Target: Phage head morphogenesis domain-containing protein (possibly one domain of it), MEITLESIAPNASLTKWYREQMQGMMDEMRSDLIQDVVKPMRSEIAMDGILDWMGHVIDGLVSRWQDRLDKLSTQVAQEVVGKAKTNYDKRLLGILRKRGFTVNFRPTKYMEDQAQIALGENVALIKSIGNEYLDKVRSAVWRSVKNGYDVESLIKQLKEIDGVTDRRAKNIAKDQTAKLNQAFENARAEELGITEAYWLHSHAGKTFRQSHVKANGTRFNIKEGLFLDGKWTNTGIEINCRCRKKLIIEIPESMA

Starting binder, a 64-residue minibinder: DDDDDIRKVIEFEAEEDDDDIYLVKAVATKNGKIIFERSIEQRMTMKEAFQLALAFMAELMKWR

Folding the sequences together gives this model.
């Protein structure tokens, strides 16, 4: 006899929180830039050595923000990974309880290894988006200097940079919480001896791959995945993939 | 065809002090009274414990 478990989606509040942490980091950097560069640029028109002063201010901002990035990337990544693990287990326990199983999961090396892999990946992603912001801001400031200290053009460029990095933060948060969800699901499936699932395509995204839509309802081996678009893939592996799976539990017919 | 309340519960959990010891327990109750109960506590892996829990589920499914 076969039981199909309902799929487990990423926690939407965690996704939102993760995005907001990255946005808040960049908002703080922007606030410092406005205070230390934009405001003085408007009021220091005839200052001797303005280029040297700008260079020192920008270098100081970049150094301070890079120090903040090192600390915040670890803290935020640890929180999102830990909460994703806890949220997954809580949801799995609830689903199993509906099927008559009262289960207490314990910490395992396998789950902790998955958490450590994800921690490293998310630290790198947070540092990457923060450094992208810094690089774009630095370029925008020097472009403004080259154009005769055009403050209004600088402000316009800062708004464009905010738009780009806000979109990237949103994508990282969605993609990474989906990947975390699948990584912890795969780890628990391995620990429980669950080997097969049904592919579930979620139609919630703006864009989606037609091969993944057609894969909906396909039974597959969790370790193997599916061969789609000329390559082996799995639920939640590809960038912006929101596909999930429904784990299959096989109940023995008789113990004899 | 009475309104009998039959509940079927399976538990499996690692012992708090030893990750290699699992309790797997199956209980069926009828109108709040236990009509079937089986319990195994021994050294096994999480995979083995879950497979045992599934075997107990197969036994519980025989009760109406």
């Amino acid at each position: 006899m076969e039981i199909t478990l309902e799929s487990i989606a990423p926690n939407a509040s965690l996704t939102k929180w993760y995005r907001e942490q990255m946005q808040g980091m960049m908002d703080e950097m922007r606030s410092d830039l406005i205070q230390d560069v934009v405001k003085p640029m408007r009021s220091e028109i005839a200052m001797d050595g303005i280029l040297d002063w700008m260079g020192h201010v920008i270098d100081g901002l970049v150094s301070r923000w890079q120090d903040r990035l090192d600390k915040l990337s670890t803290q935020v990544a640890q929180e999102v990974v830990g909460k994703a693990k806890t949220n997954y287990d809580k949801r799995l326990l609830g689903i199993l309880r509906k099927r008559g199983f009262t289960v207490n999961f314990r910490p395992t090396k396998y789950m902790e290894d998955q958490a450590q892999i994800a921690l490293g990946e998310n630290v790198a992603l947070i540092k990457s988006i923060g450094n992208e912001y810094l690089d774009k801001v630095r370029s925008a400031v020097w472009r403004s200097v080259k154009n005769g200290y055009d403050v209004e053009s600088l402000i316009k460029q800062l708004k464009e940079i905010d738009g780009v990095t806000d979109r990237r933060a949103k994508n990282i948060a969605k993609d990474q919480t989906a990947k975390l969800n699948q990584a912890f699901e795969n780890a628990r499936a391995e620990e429980l001896g669950i080997t097969e699932a049904y592919w579930l395509h979620s139609h919630a995204g703006k864009t989606f791959r037609q091969s993944h839509v057609k894969a909906n309802g396909t039974r597959f081996n969790i370790k193997e995945g599916l061969f789609l678009d000329g390559k082996w893939t799995n639920t939640g592996i590809e960038i912006n993939c929101r596909c999930r799976k429904k784990l299959i539990i096989e109940i023995p017919e008789s113990m004899a | 065809d009475d309104d009998d309340d039959i509940r079927k519960v399976i538990e499996f959990e690692a012992e708090e002090d030893d990750d290699d010891i699992y309790l797997v327990k199956a209980v069926a109750t009828k109108n709040g009274k236990i009509i079937f109960e089986r319990s195994i506590e021994q050294r096994m892996t999480m995979k083995e414990a879950f497979q045992l829990a599934l075997a107990f589920m197969a036994e519980l499914m025989k009760w109406r």

Everything below was computed, not measured: the structures are models, and the effect of each sequence change was judged from how a structure prediction model scored the interface.

## Step 1: E13Y

This edit, on the binder's first strand, was predicted to bind about as tightly as the starting design, so the template kept E13. In the template, E13 made a hydrogen bond to the target's N104. Y13 replaced that bond with packing against the same residue. The aromatic ring probably made up for the lost hydrogen bond by covering N104, leaving little net change.

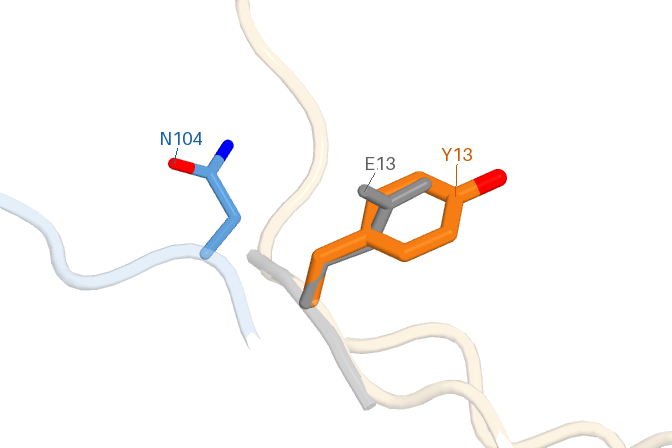
Close-up of E13Y with the target's N104; the old side chain is gray, the new one orange and the target residue blue. Here and below, any dashes link polar atoms that lie close in one sampled model; only those that persist from model to model count as bonds in the text.

## Step 2: I10V

I10V, three residues earlier on the same strand, came out ahead in the prediction and became the new template. The position's own contacts did not change: the backbone still paired with the target's G100 and T102 through hydrogen bonds, and the side chain still packed against F101. Elsewhere, the binder's L54 lost its contact with I249. Valine is slightly smaller than isoleucine and just as nonpolar, so it plausibly suits the same spot, but the listed contacts do not explain why it was favored.

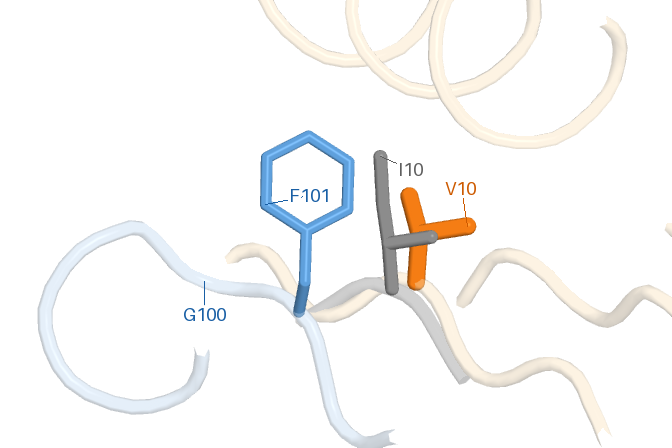
Close-up of I10V with the target's G100 and F101.

## Step 3: A53S

On the binder's helix, A53S made no real difference to predicted binding, and the template kept A53. Both alanine and serine rested against the target's F101. With serine in place, the binder's V10 no longer packed against that same phenylalanine. Serine is nearly as small as alanine, which may be why the added hydroxyl was tolerated beside an aromatic ring.

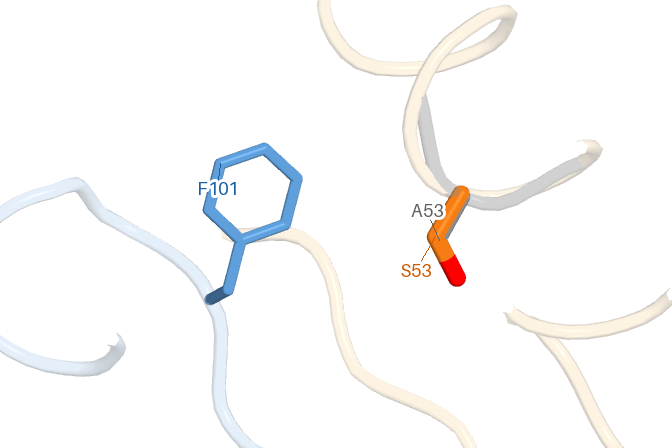
Close-up of A53S with the target's F101.

## Step 4: A55Q

A55Q, two residues further along the helix, was level with the template in the prediction, and A55 stayed. Alanine had only a marginal contact with the target's P252, and the much longer glutamine did no better. The position seems to lie at the margin of the interface, where a change of side chain has little to act on.

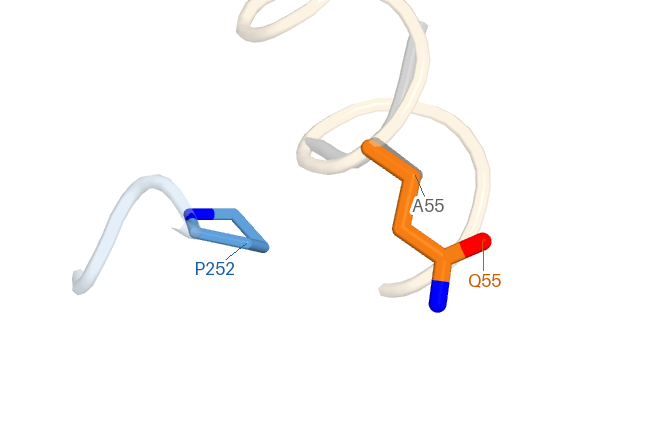
Close-up of A55Q with the target's P252.

## Step 5: A58Q

A58Q, also on the helix, was predicted to bind more weakly, so A58 was retained. Alanine had packed against the target's P252 and S254. Glutamine touched I251, P252 and E253, and its side chain formed a hydrogen bond to the backbone of E253. The binder's L54 also regained contact with I249. On paper that is a richer set of contacts, and it does not explain the predicted loss. The cost may lie in fitting a long polar side chain where a small one had been, though the model does not show this directly.

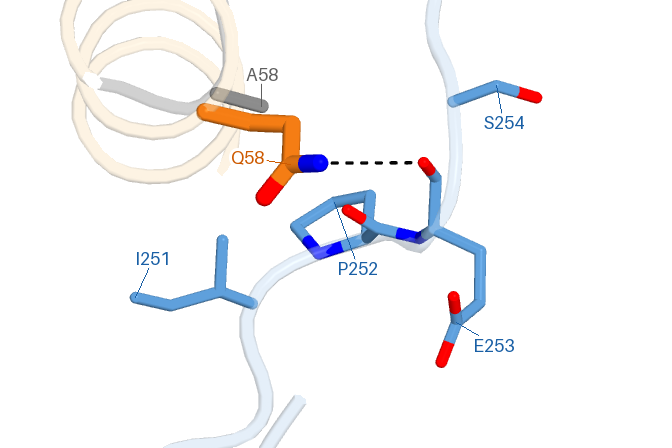
Close-up of A58Q with the target's I251, P252, E253 and S254.

## Step 6: V10E

Back on the strand, V10E came out behind in the prediction, and the template kept V10. The valine had packed against the target's F101 while its backbone bonded to G100 and T102. With glutamate, all of that was gone except for some packing against G100. The disturbance spread: the binder's F12 lost a backbone hydrogen bond with N104, and M46 moved off E191 and onto R106. A charged side chain is probably a poor partner for the aromatic F101.

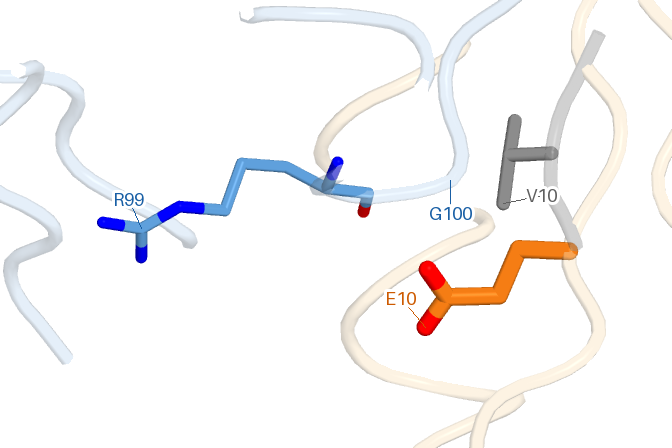
V10E with the target's R99 and G100, the old binder laid onto the new pose.

## Step 7: Q51M

Q51M, on the helix, left predicted binding essentially unchanged, and Q51 stayed in the template. The glutamine had only grazed the target's L192 and G193, and the methionine kept no steady contact at all. Since neither side chain was doing much at the interface, a neutral result is what one would expect.

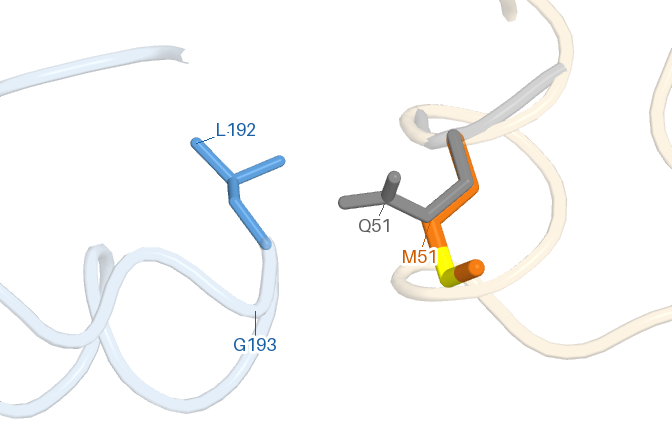
Close-up of Q51M with the target's L192 and G193.

## Step 8: M46L

M46L, near the start of the helix's contact surface, gave a large predicted gain and became the new template. Methionine had packed against the target's E191 and L192; leucine kept both and added F105. On the strand, F12 picked up packing against F101 and T102, and E13 against V103, while E11 lost its packing on T102 and F12 its backbone bond with N104. Both side chains are nonpolar, so polarity cannot account for the change. The added contact with F105 may be part of the reason, but the size of the gain remains only partly explained.

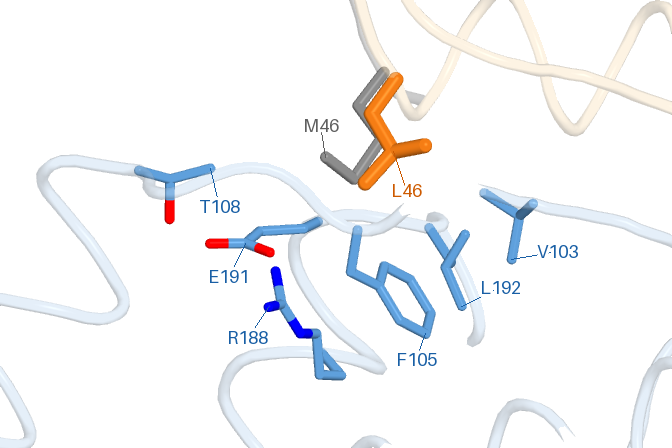
Close-up of M46L with the target's V103, F105, T108, R188, E191 and L192.

## Step 9: M57Q

With M57Q, in the middle of the helix, there was a large predicted loss, and M57 was kept. The methionine had packed against the target's G100, F101 and I251. For the glutamine version the model could not settle on a trustworthy placement, so there are no new contacts to compare. The likely problem is a polar amide set among largely nonpolar neighbors.

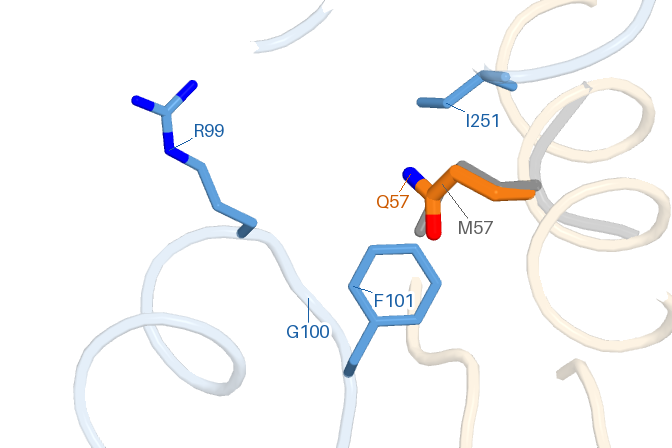
Close-up of M57Q with the target's R99, G100, F101 and I251.

## Step 10: K47L + M61F

These two helix edits, tried together, fell far behind in the prediction, and the template kept K47 and M61. K47 had shared a backbone hydrogen bond with the target's E191 and packed against L192 and G193; M61 had packed against M1 and I251. The model gave no dependable pose for the double edit. Nothing in this step shows whether one edit or the pair was to blame, and the old contacts alone do not settle it.

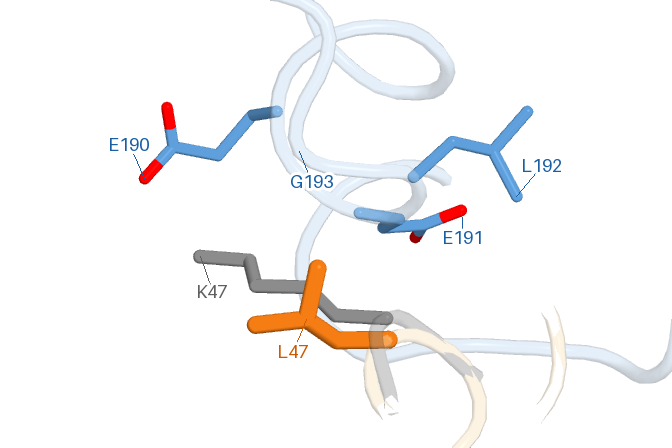
Close-up of K47L with the target's E190, E191, L192 and G193.

## Step 11: L54W

L54W, on the helix, was predicted to bind much more weakly, and L54 remained. In the template this leucine packed against the target's F101. With tryptophan, the model again failed to place the binder with any confidence. Both side chains are largely nonpolar, so bulk is the likelier difficulty: tryptophan is far larger than leucine and may not have had the room.

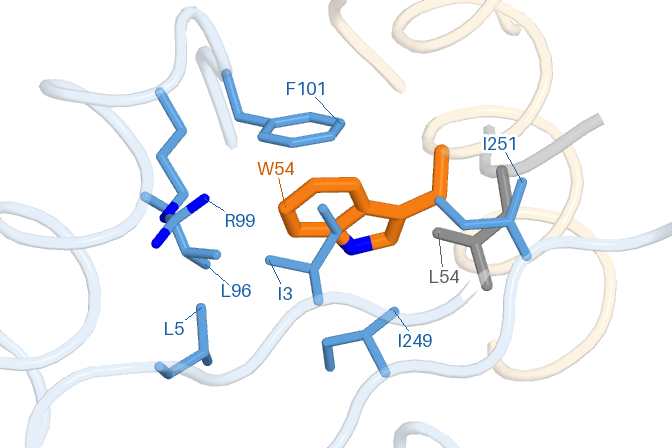
Close-up of L54W with the target's I3, L5, L96, R99, F101, I249 and I251.

## Step 12: K47N

K47N, changing K47 alone, was on a par with the template in the prediction, which therefore kept its lysine. Asparagine preserved the backbone hydrogen bond with the target's E191 and the packing against L192, giving up only the contact with G193. Because that hydrogen bond runs through the backbone, it probably depends little on which of these two side chains is present. The result shows that lysine itself is not required here, but it leaves the failure of K47L + M61F unresolved.

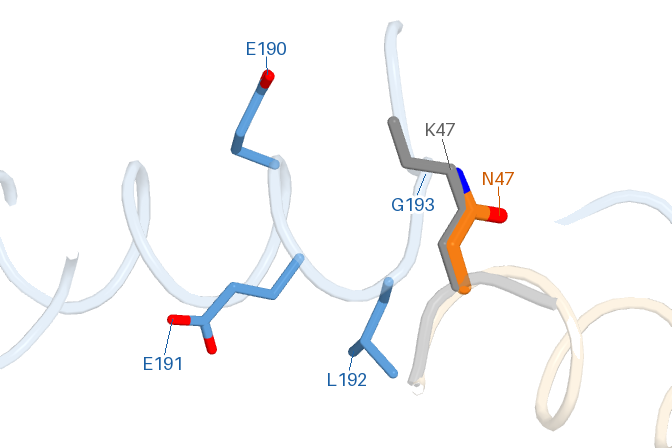
Close-up of K47N with the target's E190, E191, L192 and G193.

## Step 13: E11T + D19P

This pair, one edit on the strand and one in the loop that follows it, came out ahead in the prediction and became the new template. E11 had made only slight contact with the target's T102, whereas T11 packed against it. D19 had formed a salt bridge with R106, and P19 made no steady contact with the target. The predicted gain therefore came despite the loss of a charge pair. The edits were never separated, so neither can be given the credit.

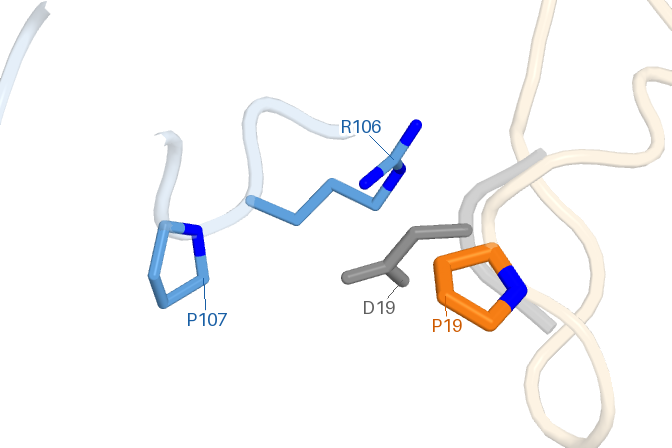
Close-up of D19P with the target's R106 and P107.

## Step 14: L46R

L46R returned to the position changed in step 8 and was predicted to bind far more weakly, so L46 stayed. The leucine had packed against the target's F105, E191 and L192. With arginine there was no reliable pose to read. E191 might have offered arginine an opposite charge, but placing a charged group against F105 and L192 probably cost more.

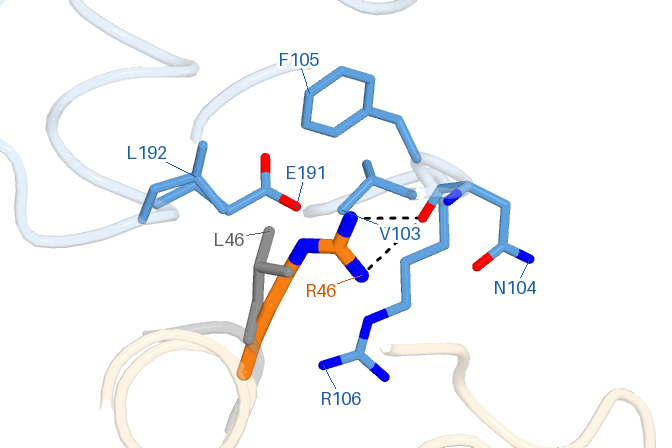
Close-up of L46R with the target's V103, N104, F105, R106, E191 and L192.

## Step 15: F12V

F12V, on the strand, matched the template in the prediction, and F12 was retained. Phenylalanine had packed against the target's F101, T102, V103 and L192; valine kept only V103. In exchange, the backbone at this position bonded to N104 as well as T102, E13 formed a hydrogen bond to N104, K47 a salt bridge with E190, and F50 packed against F101. These new contacts may have offset the smaller side chain.

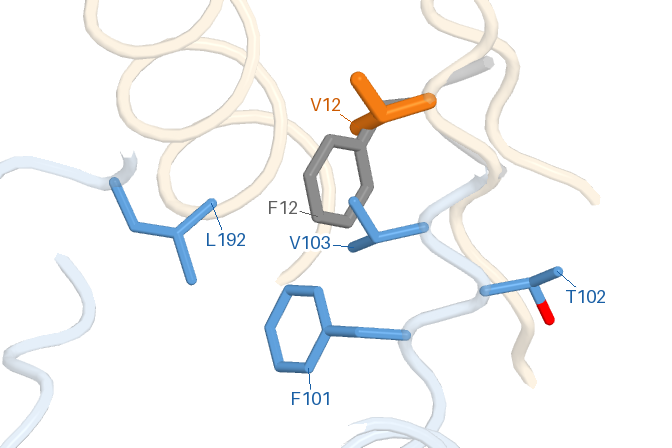
Close-up of F12V with the target's F101, T102, V103 and L192.

## The resulting design

The best design overall was the template from step 13, which carries I10V, E11T, D19P and M46L. It was predicted to bind far more tightly than the starting design, with a confidently modelled interface.

Final binder: DDDDDIRKVVTFEAEEDDPDIYLVKAVATKNGKIIFERSIEQRMTLKEAFQLALAFMAELMKWR

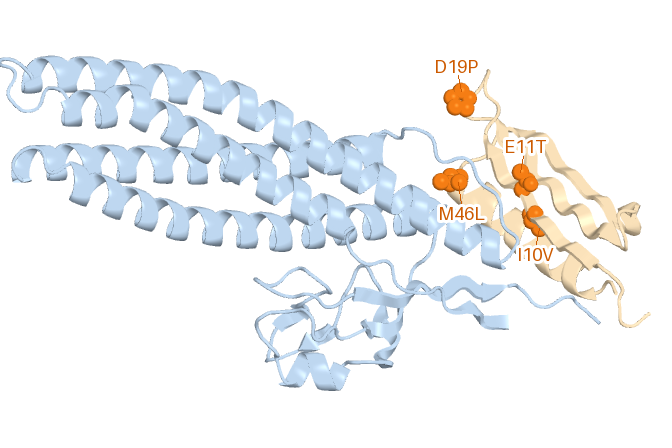
The whole final complex, with the target pale blue, the binder pale orange and the side chains that differ from the start shown as orange spheres.

## What this target wants from a binder

The predictions favor a strand that pairs with the target's G100 to N104 through its backbone, beside a helix that lays nonpolar side chains over F101, F105, L192 and I251.

On the strand, position 10 should be nonpolar, with valine preferred to isoleucine and glutamate avoided. Position 12 accepted phenylalanine or valine, and position 13 glutamate or tyrosine.

On the helix, position 46 matters most among those tested: leucine was strongly favored over methionine, and arginine was heavily penalized. Position 54 favored leucine over bulky tryptophan, and position 57 methionine over polar glutamine. Small residues suited position 53, where alanine and serine were equivalent, and position 58, where alanine was preferred to glutamine. Position 47 tolerated lysine or asparagine.

Some doubts remain. Threonine at 11 and proline at 19 are supported only as a pair, and K47L and M61F are discouraged only in combination. Positions 51 and 55, at the margin, offered little to gain from the edits tried. Above all, the predictions advise against putting charge, polarity or excess bulk where the helix and strand meet the target's nonpolar surface.